Designing a minibinder for a YHS domain protein

The target is a YHS domain protein from Paracoccaceae.

Target sequence: MTAGLATSLSVVGTPAQAGRAMFCTIEGLAIDGYDPVSYFSTQGPRRGRRDISVMWKGAIWRFATPKHRDMFELNPWALAPRYGAYCAYAMSQGILVPGSPRVWHLVNGRLYLTQDVEAHERWRKDMVSHIAKADVNWPAILLTERS

Starting binder sequence: EDEEDEDEEDKEETEEQEKLFKKAIKLYFKKLGKDPNIDDLKFESDEDKNGDMLLTLKNDEHNIMALFQKGKYYAIIPNKENLLEYDYYEIDLQ

In silico complex, binder last:
């Protein structure tokens, strides 16, 4: 049924209720083209090259080196930002907001982004609690977001 | 450098960014009782569409980072207990 709702009693949903992408992107590009592996270094994040990329989970990921691309392909879940690169603090509050690739934190070997320094500071004050709350909200929040 | 005419304005803006960043970093370290020689470090910036910038001064031994966001500078400092964790400290330029 074209209404999707003609074979059921549900109301017609809007496109905004269809869910959000697993990973936050701008024009299909994850984390503004920063190399996700580069965050796990003392040199800080670096922009990846357009010609060193993979498509994964609906997003284009770029890397500074072929070695970083190979590392990501071996275990992308370990290296990608948690919560789809959405803001970890907003996630703990049940709100879906893009994270900033320039505001990051590593906790127990996992990468987290927040939308800005203020969110980062609020999140860092009680990371254990916020991570626990975000874990409850993620990924179900992707199905409840509205425009 | 293979540059367009607008590159002269970009260079002036980049040089101003570099001066402000170096000033901010010197003020941050001065409050810590330090006076690092940052003049030999290479300046790099990486700006997004919103004007947010990740700014670095680096060489083979050092990598000093800052964030410019919403008109403020933040020093990005490795946590002393885990050097892969970072803290953000607003730098008061006044």
């Amino acid at each position: 049924m074209t209404a999707g709702l003609a074979t059921s009693l549900s109301v017609v949903g809007t496109p905004a209720q269809a869910g959000r992408a697993m990973f936050c992107t701008i024009e299909g590009l994850a984390i503004d083209g920063y190399d996700p592996v580069s965050y796990f270094s003392t040199q800080g994040p670096r922009r990846g090259r357009r010609d060193i990329s993979v498509m994964w989970k609906g997003a284009i990921w770029r890397f500074a080196t072929p070695k970083h691309r190979d590392m990501f392909e071996l275990n992308p879940w370990a290296l990608a930002p948690r919560y789809g690169a959405y803001c970890a603090y907003a996630m703990s509050q049940g709100i879906l907001v893009p994270g900033s690739p320039r505001v990051w934190h590593l906790v127990n070997g996992r990468l987290y982004l927040t939308q800005d320094v203020e969110a980062h500071e609020r999140w860092r004050k009680d990371m254990v609690s916020h991570i626990a709350k975000a874990d409850v909200n993620w990924p179900a929040i992707l199905l409840t977001e509205r425009s | 450098e293979d540059e367009e005419d607008e590159d002269e304005e970009d260079k002036e803006e980049t040089e101003e960014q570099e001066k402000l960043f170096k000033k901010a970093i010197k003020l941050y370290f001065k409050k810590l009782g330090k006076d690092p020689n940052i003049d030999d470090l290479k300046f790099e910036s990486d700006e997004d569409k919103n004007g947010d910038m990740l700014l670095t001064l680096k060489n083979d031994e050092h990598n000093i980072m800052a964030l410019f966001q919403k008109g403020k500078y933040y020093a990005i400092i490795p946590n002393k207990e885990n050097l892969l964790e970072y803290d953000y400290y607003e730098i008061d330029l006044q």

All structures and binding effects described here are predicted by computation, not measured in the laboratory.

The first candidate carries Y86H, in the binder's fifth strand, and is predicted to bind far more tightly than the starting design. Tyrosine lies against target W104 and hydrogen-bonds to the backbone of target S41 and T42. Histidine keeps the W104 contact but bonds to that residue's backbone instead, while its own backbone bonds to target R124. Binder E85 also comes to rest on target H105. The smaller ring probably lets this segment settle closer to the target's strand. This candidate becomes the template, the best design so far, on which further mutations are made.

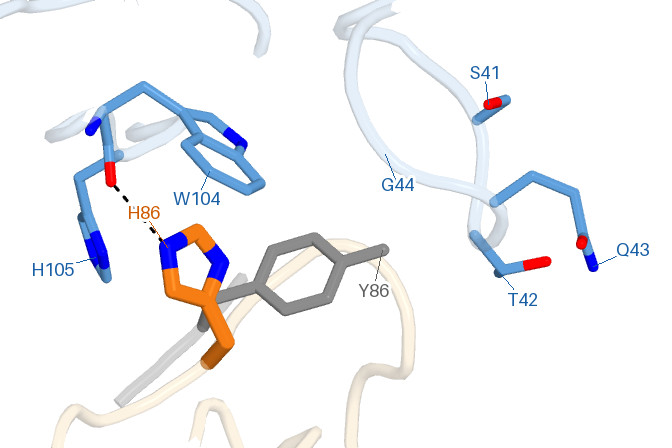
Y86H near target T42, W104 and H105, with the old side chain in gray, the new one in orange and target residues in blue. In every panel, a dashed line is a polar contact in that particular model; some don't hold up in repeat predictions, and the text doesn't count them.

With M53K/T56R/E85Q/Y88F, the modelled interface improves. R56, in the second strand, reaches the backbone of target Q43 and P45, where threonine made no lasting contact. Loop residue Q85 adds hydrogen bonds to target H105 and the L106 backbone. F88, in the fifth strand, gives up tyrosine's hydrogen bonds but sits among target V103, W104, V117 and H120, a largely nonpolar setting suited to a plain ring. Position 53 remains peripheral, and binder H86 trades its W104 and R124 bonds for one to the target T42 backbone. No mutation can be credited alone, and all four enter the template.

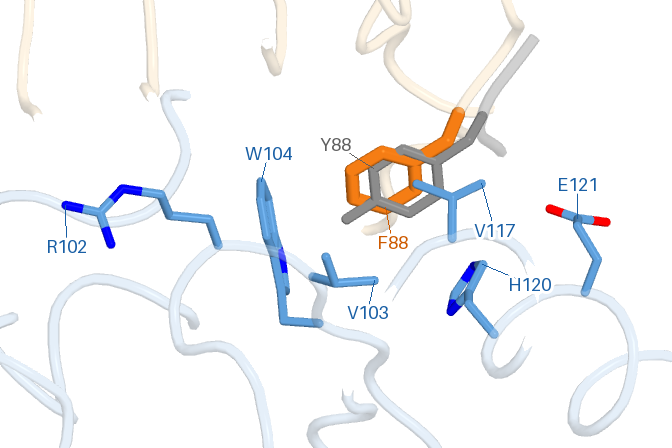
Y88F beside target V103, W104, V117 and H120.

R56I/I64V/L84E/Q85F ranks far worse, and no reliable bound structure emerges. Isoleucine and phenylalanine cannot make the side-chain hydrogen bonds that R56 and Q85 offer the target. L84E puts a charge on a loop residue that lay against target S41 and T42, while position 64 had no stable contact. Any of these changes could contribute, and the template is kept.

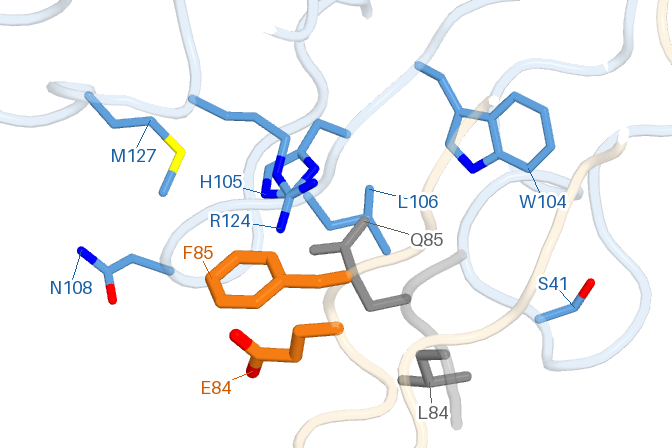
L84E and Q85F on the template's pose, near target S41, H105 and L106.

D46N/L67F/Y74L/H86R is predicted to destabilize the complex severely, again leaving the binder's placement uncertain. In the template, D46 in the first strand pairs with target R47 and R102 and hydrogen-bonds to Y34. Neutral asparagine cannot form those salt bridges. The other mutations reshape binder side chains that meet the target, with L67 at R102, Y74 at V117 and H86 at T42 and W104. Lost charge pairing is one plausible cause among several, and none of the mutations is retained.

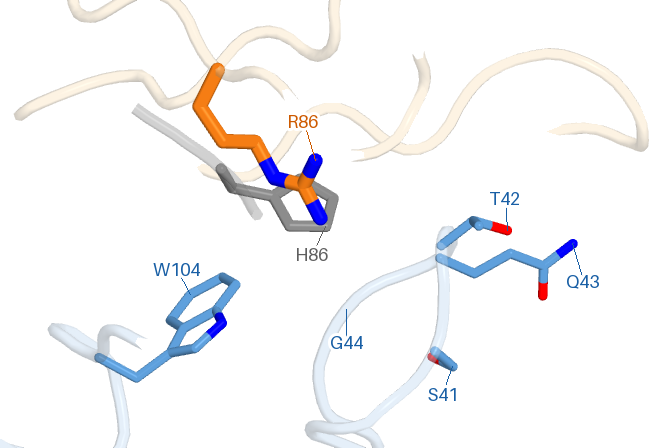
H86R on the template's pose, beside target T42 and W104.

The candidate with F29K/N63S/M65F/I76M ranks better. In the third strand, F65 keeps methionine's contacts with target Q43 and G44 and extends to W104, while S63 keeps a hydrogen bond to the Q43 backbone and adds one to its side chain. M76, in the fourth strand, meets W104 as isoleucine did, and helix residue 29 stays out of the interface. Binder L54 now also reaches W104, and binder N59 and Q69 gain bonds to target Q43 and Q115, although a few contacts elsewhere lapse. Fuller nonpolar cover of the tryptophan may explain part of the gain. This becomes the template, and its H86 once more bonds to target W104 and R124.

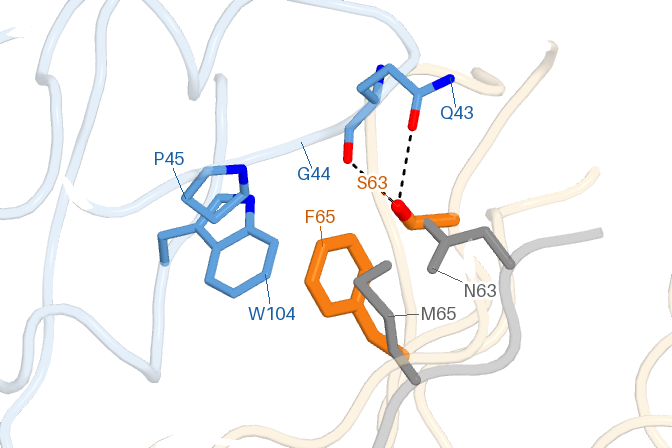
M65F and N63S beside target Q43, G44 and W104.

D48R, in the first strand, is predicted to bind much more weakly. Aspartate forms a salt bridge with target R102. Arginine finds a new partner in target D32, but brings its positive charge close to both R47 and R102. Repulsion and the lost pairing apparently outweigh the new salt bridge, so D48 stays.

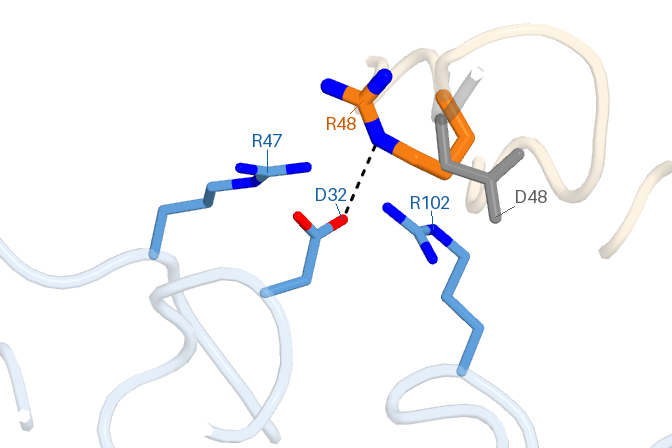
D48R among target D32, R47 and R102.

Under E47D/L54V/F65Y/L84N, the modelled interface deteriorates sharply. L54, in the second strand, spans target Y34, R102 and W104, whereas the shorter valine reaches only R102. Y65 hydrogen-bonds to the target Q43 backbone but leaves G44 and W104, and binder D46 loses its salt bridge to R102. N84 gains bonds to the backbone of target F40 and T42, and position 47 remains marginal. The new hydrogen bonds seem a poor exchange for the lost packing and charge pairing, and the template stands.

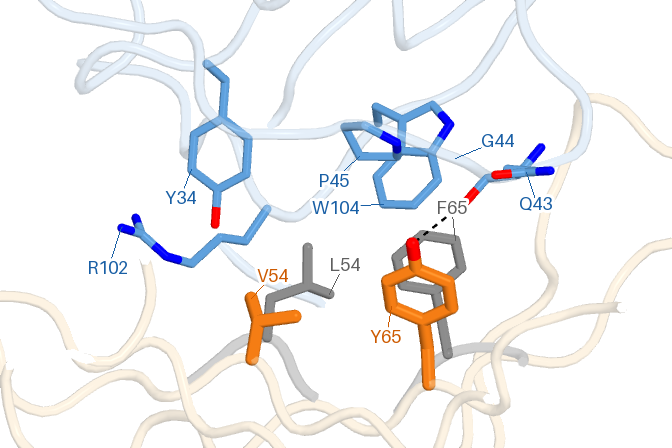
F65Y and L54V near target Y34, Q43, R102 and W104.

L54Y/L67M/Q69S/H86M ranks far below the template and is set aside. Y54 still meets target Y34 and R102 but misses W104. In the third strand, serine appears too short to replace Q69, which rests on target D116 and bonds to the backbone of Q115 and V117. M86 abandons target W104 and R124, making only a backbone bond to H120, and position 67 contributes little either way. The salt bridge between binder D46 and target R102 also disappears. As in the previous candidate, a poorer ranking accompanies reduced contact with W104.

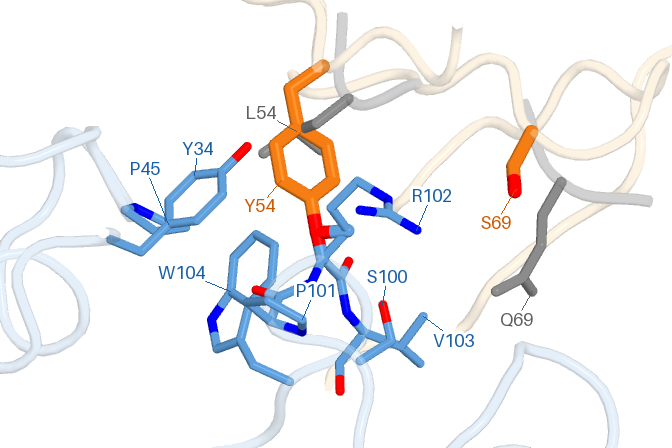
L54Y and Q69S, with target Y34, R102 and W104.

For Q69P/K70E/Q85V/F88L, predicted binding is far weaker, and the model cannot place the binder with confidence. Proline and valine lack the amide groups with which Q69 and Q85 can bond to the target's backbone. K70E reverses the charge of a loop residue paired with target D116, and F88L removes the ring lying against target V103, V117 and H120. Their separate costs are unknown, and the template is unchanged.

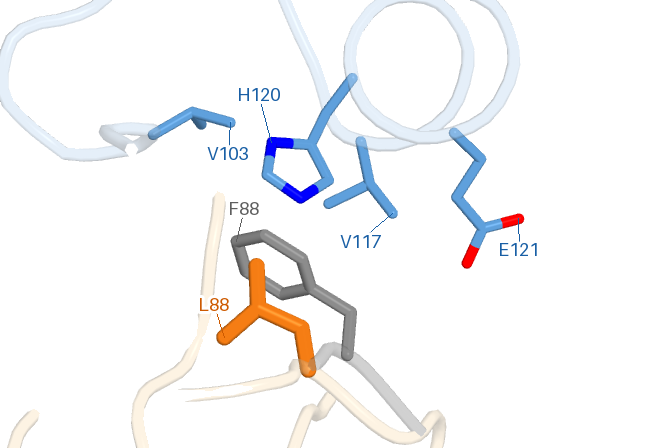
F88L on the template's pose, near target V103, V117 and H120.

D52Y/E61Q/F65Y/K70I also ranks far worse, with no dependable binding arrangement. Binder D52 and E61 only graze the target, so the more evident changes are the hydroxyl added at position 65, near target W104, and the removal of the lysine that pairs with target D116. Both are plausible liabilities, and the candidate is discarded.

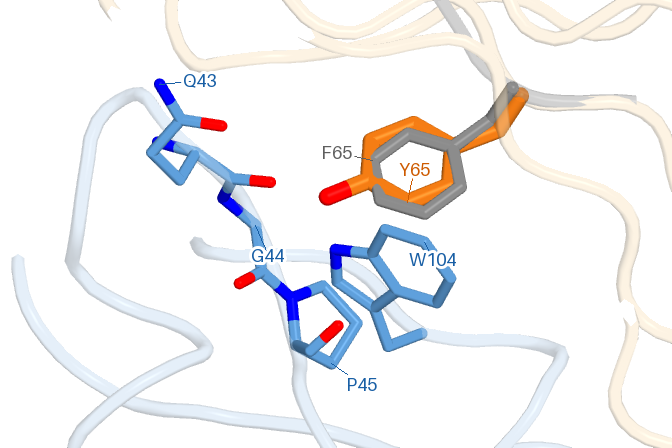
F65Y on the template's pose, beside target Q43, G44 and W104.

H86Y, which restores the starting residue, is predicted to destabilize the complex greatly. The template's histidine both lies against target W104 and bonds to its backbone, but with tyrosine no convincing complex is obtained. Together with the first candidate, this isolates a strong preference for histidine over tyrosine, perhaps because the shorter side chain places its polar group within reach of that backbone. H86 remains.

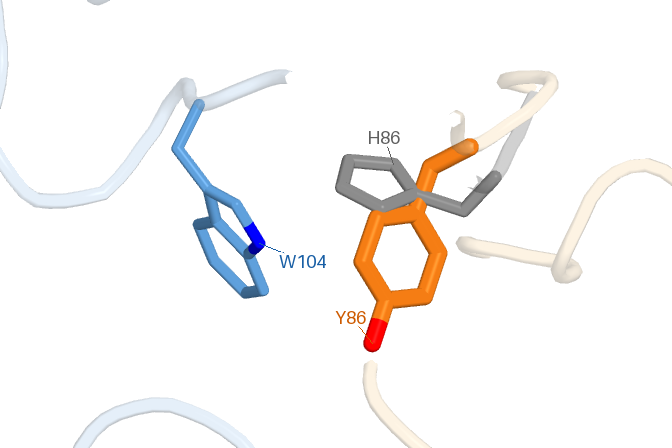
H86Y on the template's pose, next to target W104.

F65Y on its own is predicted to bind more weakly. Tyrosine hydrogen-bonds to the backbone of target Q43 and P45 and still touches G44, but loses phenylalanine's packing with Q43 and W104. Binder R56 also ends up near the like-charged target R46. The hydroxyl may draw the ring toward the loop and away from the tryptophan, so F65 is kept. The penalty is smaller than in the two combinations containing F65Y, which suggests that their other mutations also did harm.

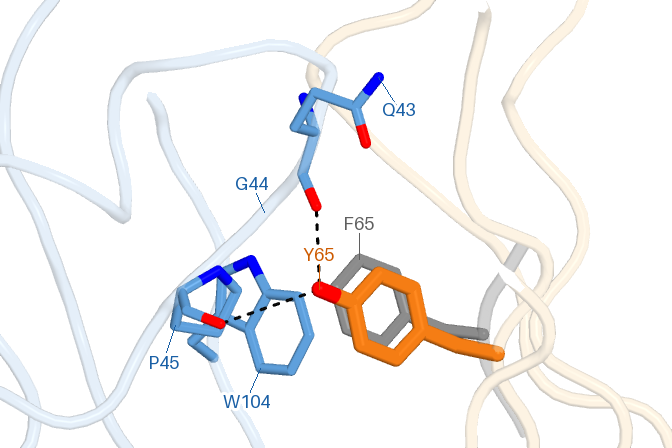
F65Y among target Q43, G44, P45 and W104.

With D48E/S63G/D87F/F88V, the modelled interface deteriorates greatly. E48 retains the negative charge yet hardly meets target R102, suggesting that side-chain length matters as well. G63 gives up serine's bonds to target Q43 for a backbone bond to T42. In the fifth strand, F87 rests against target R124 but cannot replace aspartate's salt bridge, and the small V88 keeps V117 while losing target V103 and H120. None of these mutations is carried forward.

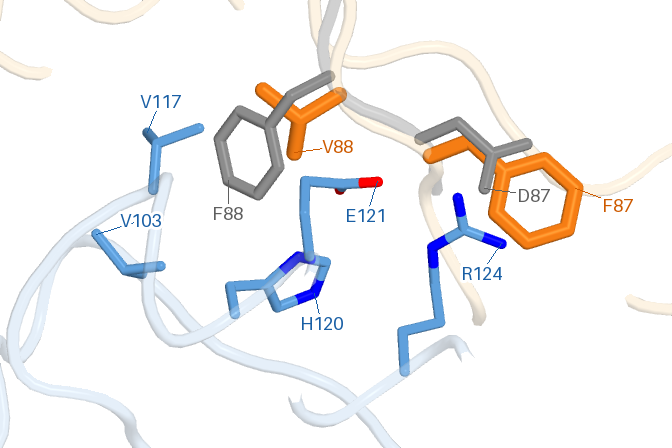
F88V and D87F near target V103, V117, H120 and R124.

Y74F, in the fourth strand, ranks about level with the template. Either ring lies against target V117, so the hydroxyl appears to add little to this nonpolar contact. With no clear gain, Y74 is retained.

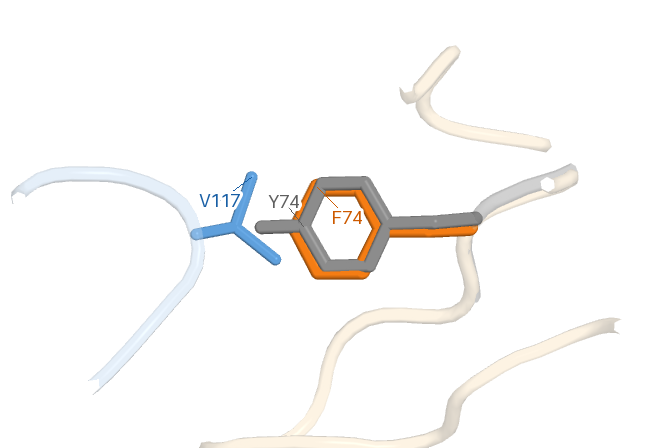
Y74F beside target V117.

P36F/R56I/H62Y/H86Y is predicted to bind far more weakly, and the binder shifts on the target. Y86 leaves target W104 and R124 and only brushes G19, R20 and M22. I56 loses arginine's bond to the target P45 backbone, and bonds to target Q43 and Q115 vanish as well. Binder loop positions 36 and 62 make little or no contact before or after. Because H86Y is so damaging alone, it could account for much of the decline. The template stays.

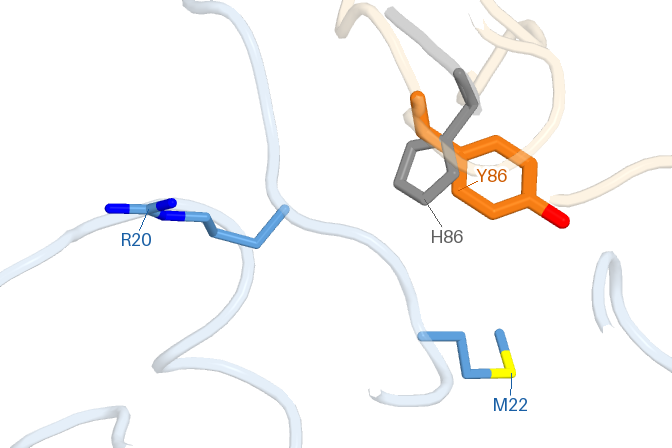
H86Y with the old binder overlaid on the new pose, near target R20 and M22.

F65L leaves predicted binding essentially unchanged. Leucine drops the contacts with target Q43 and G44 but holds on to W104, while binder D46, S63 and L67 pick up packing with target R47, Q43 and R102, respectively. Set beside F65Y, this suggests that nonpolar contact with the tryptophan matters more at position 65 than an aromatic ring does. The template keeps F65.

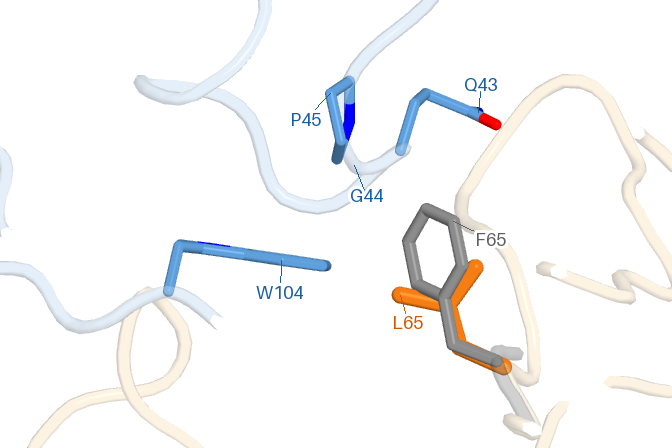
F65L near target Q43, G44 and W104.

The best design overall is therefore the fifth candidate, which carries F29K/M53K/T56R/N63S/M65F/I76M/E85Q/Y86H/Y88F. It ranks far better than the starting design, and its interface is modelled with confidence.

Final binder sequence: EDEEDEDEEDKEETEEQEKLFKKAIKLYKKKLGKDPNIDDLKFESDEDKNGDKLLRLKNDEHSIFALFQKGKYYAMIPNKENLLQHDFYEIDLQ

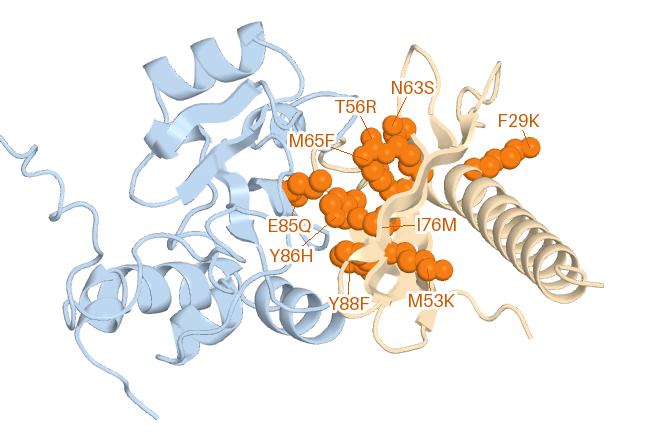
The whole final complex, with the target in pale blue, the binder in pale orange and side chains that differ from the start as orange spheres.

The predictions favor a binder that surrounds target W104 with nonpolar side chains at positions 54, 65 and 76, together with histidine at 86. Phenylalanine and leucine serve about equally at 65, as do tyrosine and phenylalanine at 74 against target V117. Around this core, they favor aspartates at 46 and 48 facing target R47 and R102, aspartate at 87 facing R124, and lysine at 70 facing D116. The best design also uses F88 to cover target V103, V117 and H120, and R56, S63, Q69 and Q85 to hydrogen-bond to the target's backbone. Apart from positions 48, 65, 74 and 86, these preferences rest on modelled contacts and grouped mutations and are less certain.

The clearest things to avoid are tyrosine at 86 or 65 and a positive charge at 48. More broadly, the predictions disfavor shrinking the side chains at 54 and 88, removing matched charges, or gaining a hydrogen bond at the expense of packing against target W104.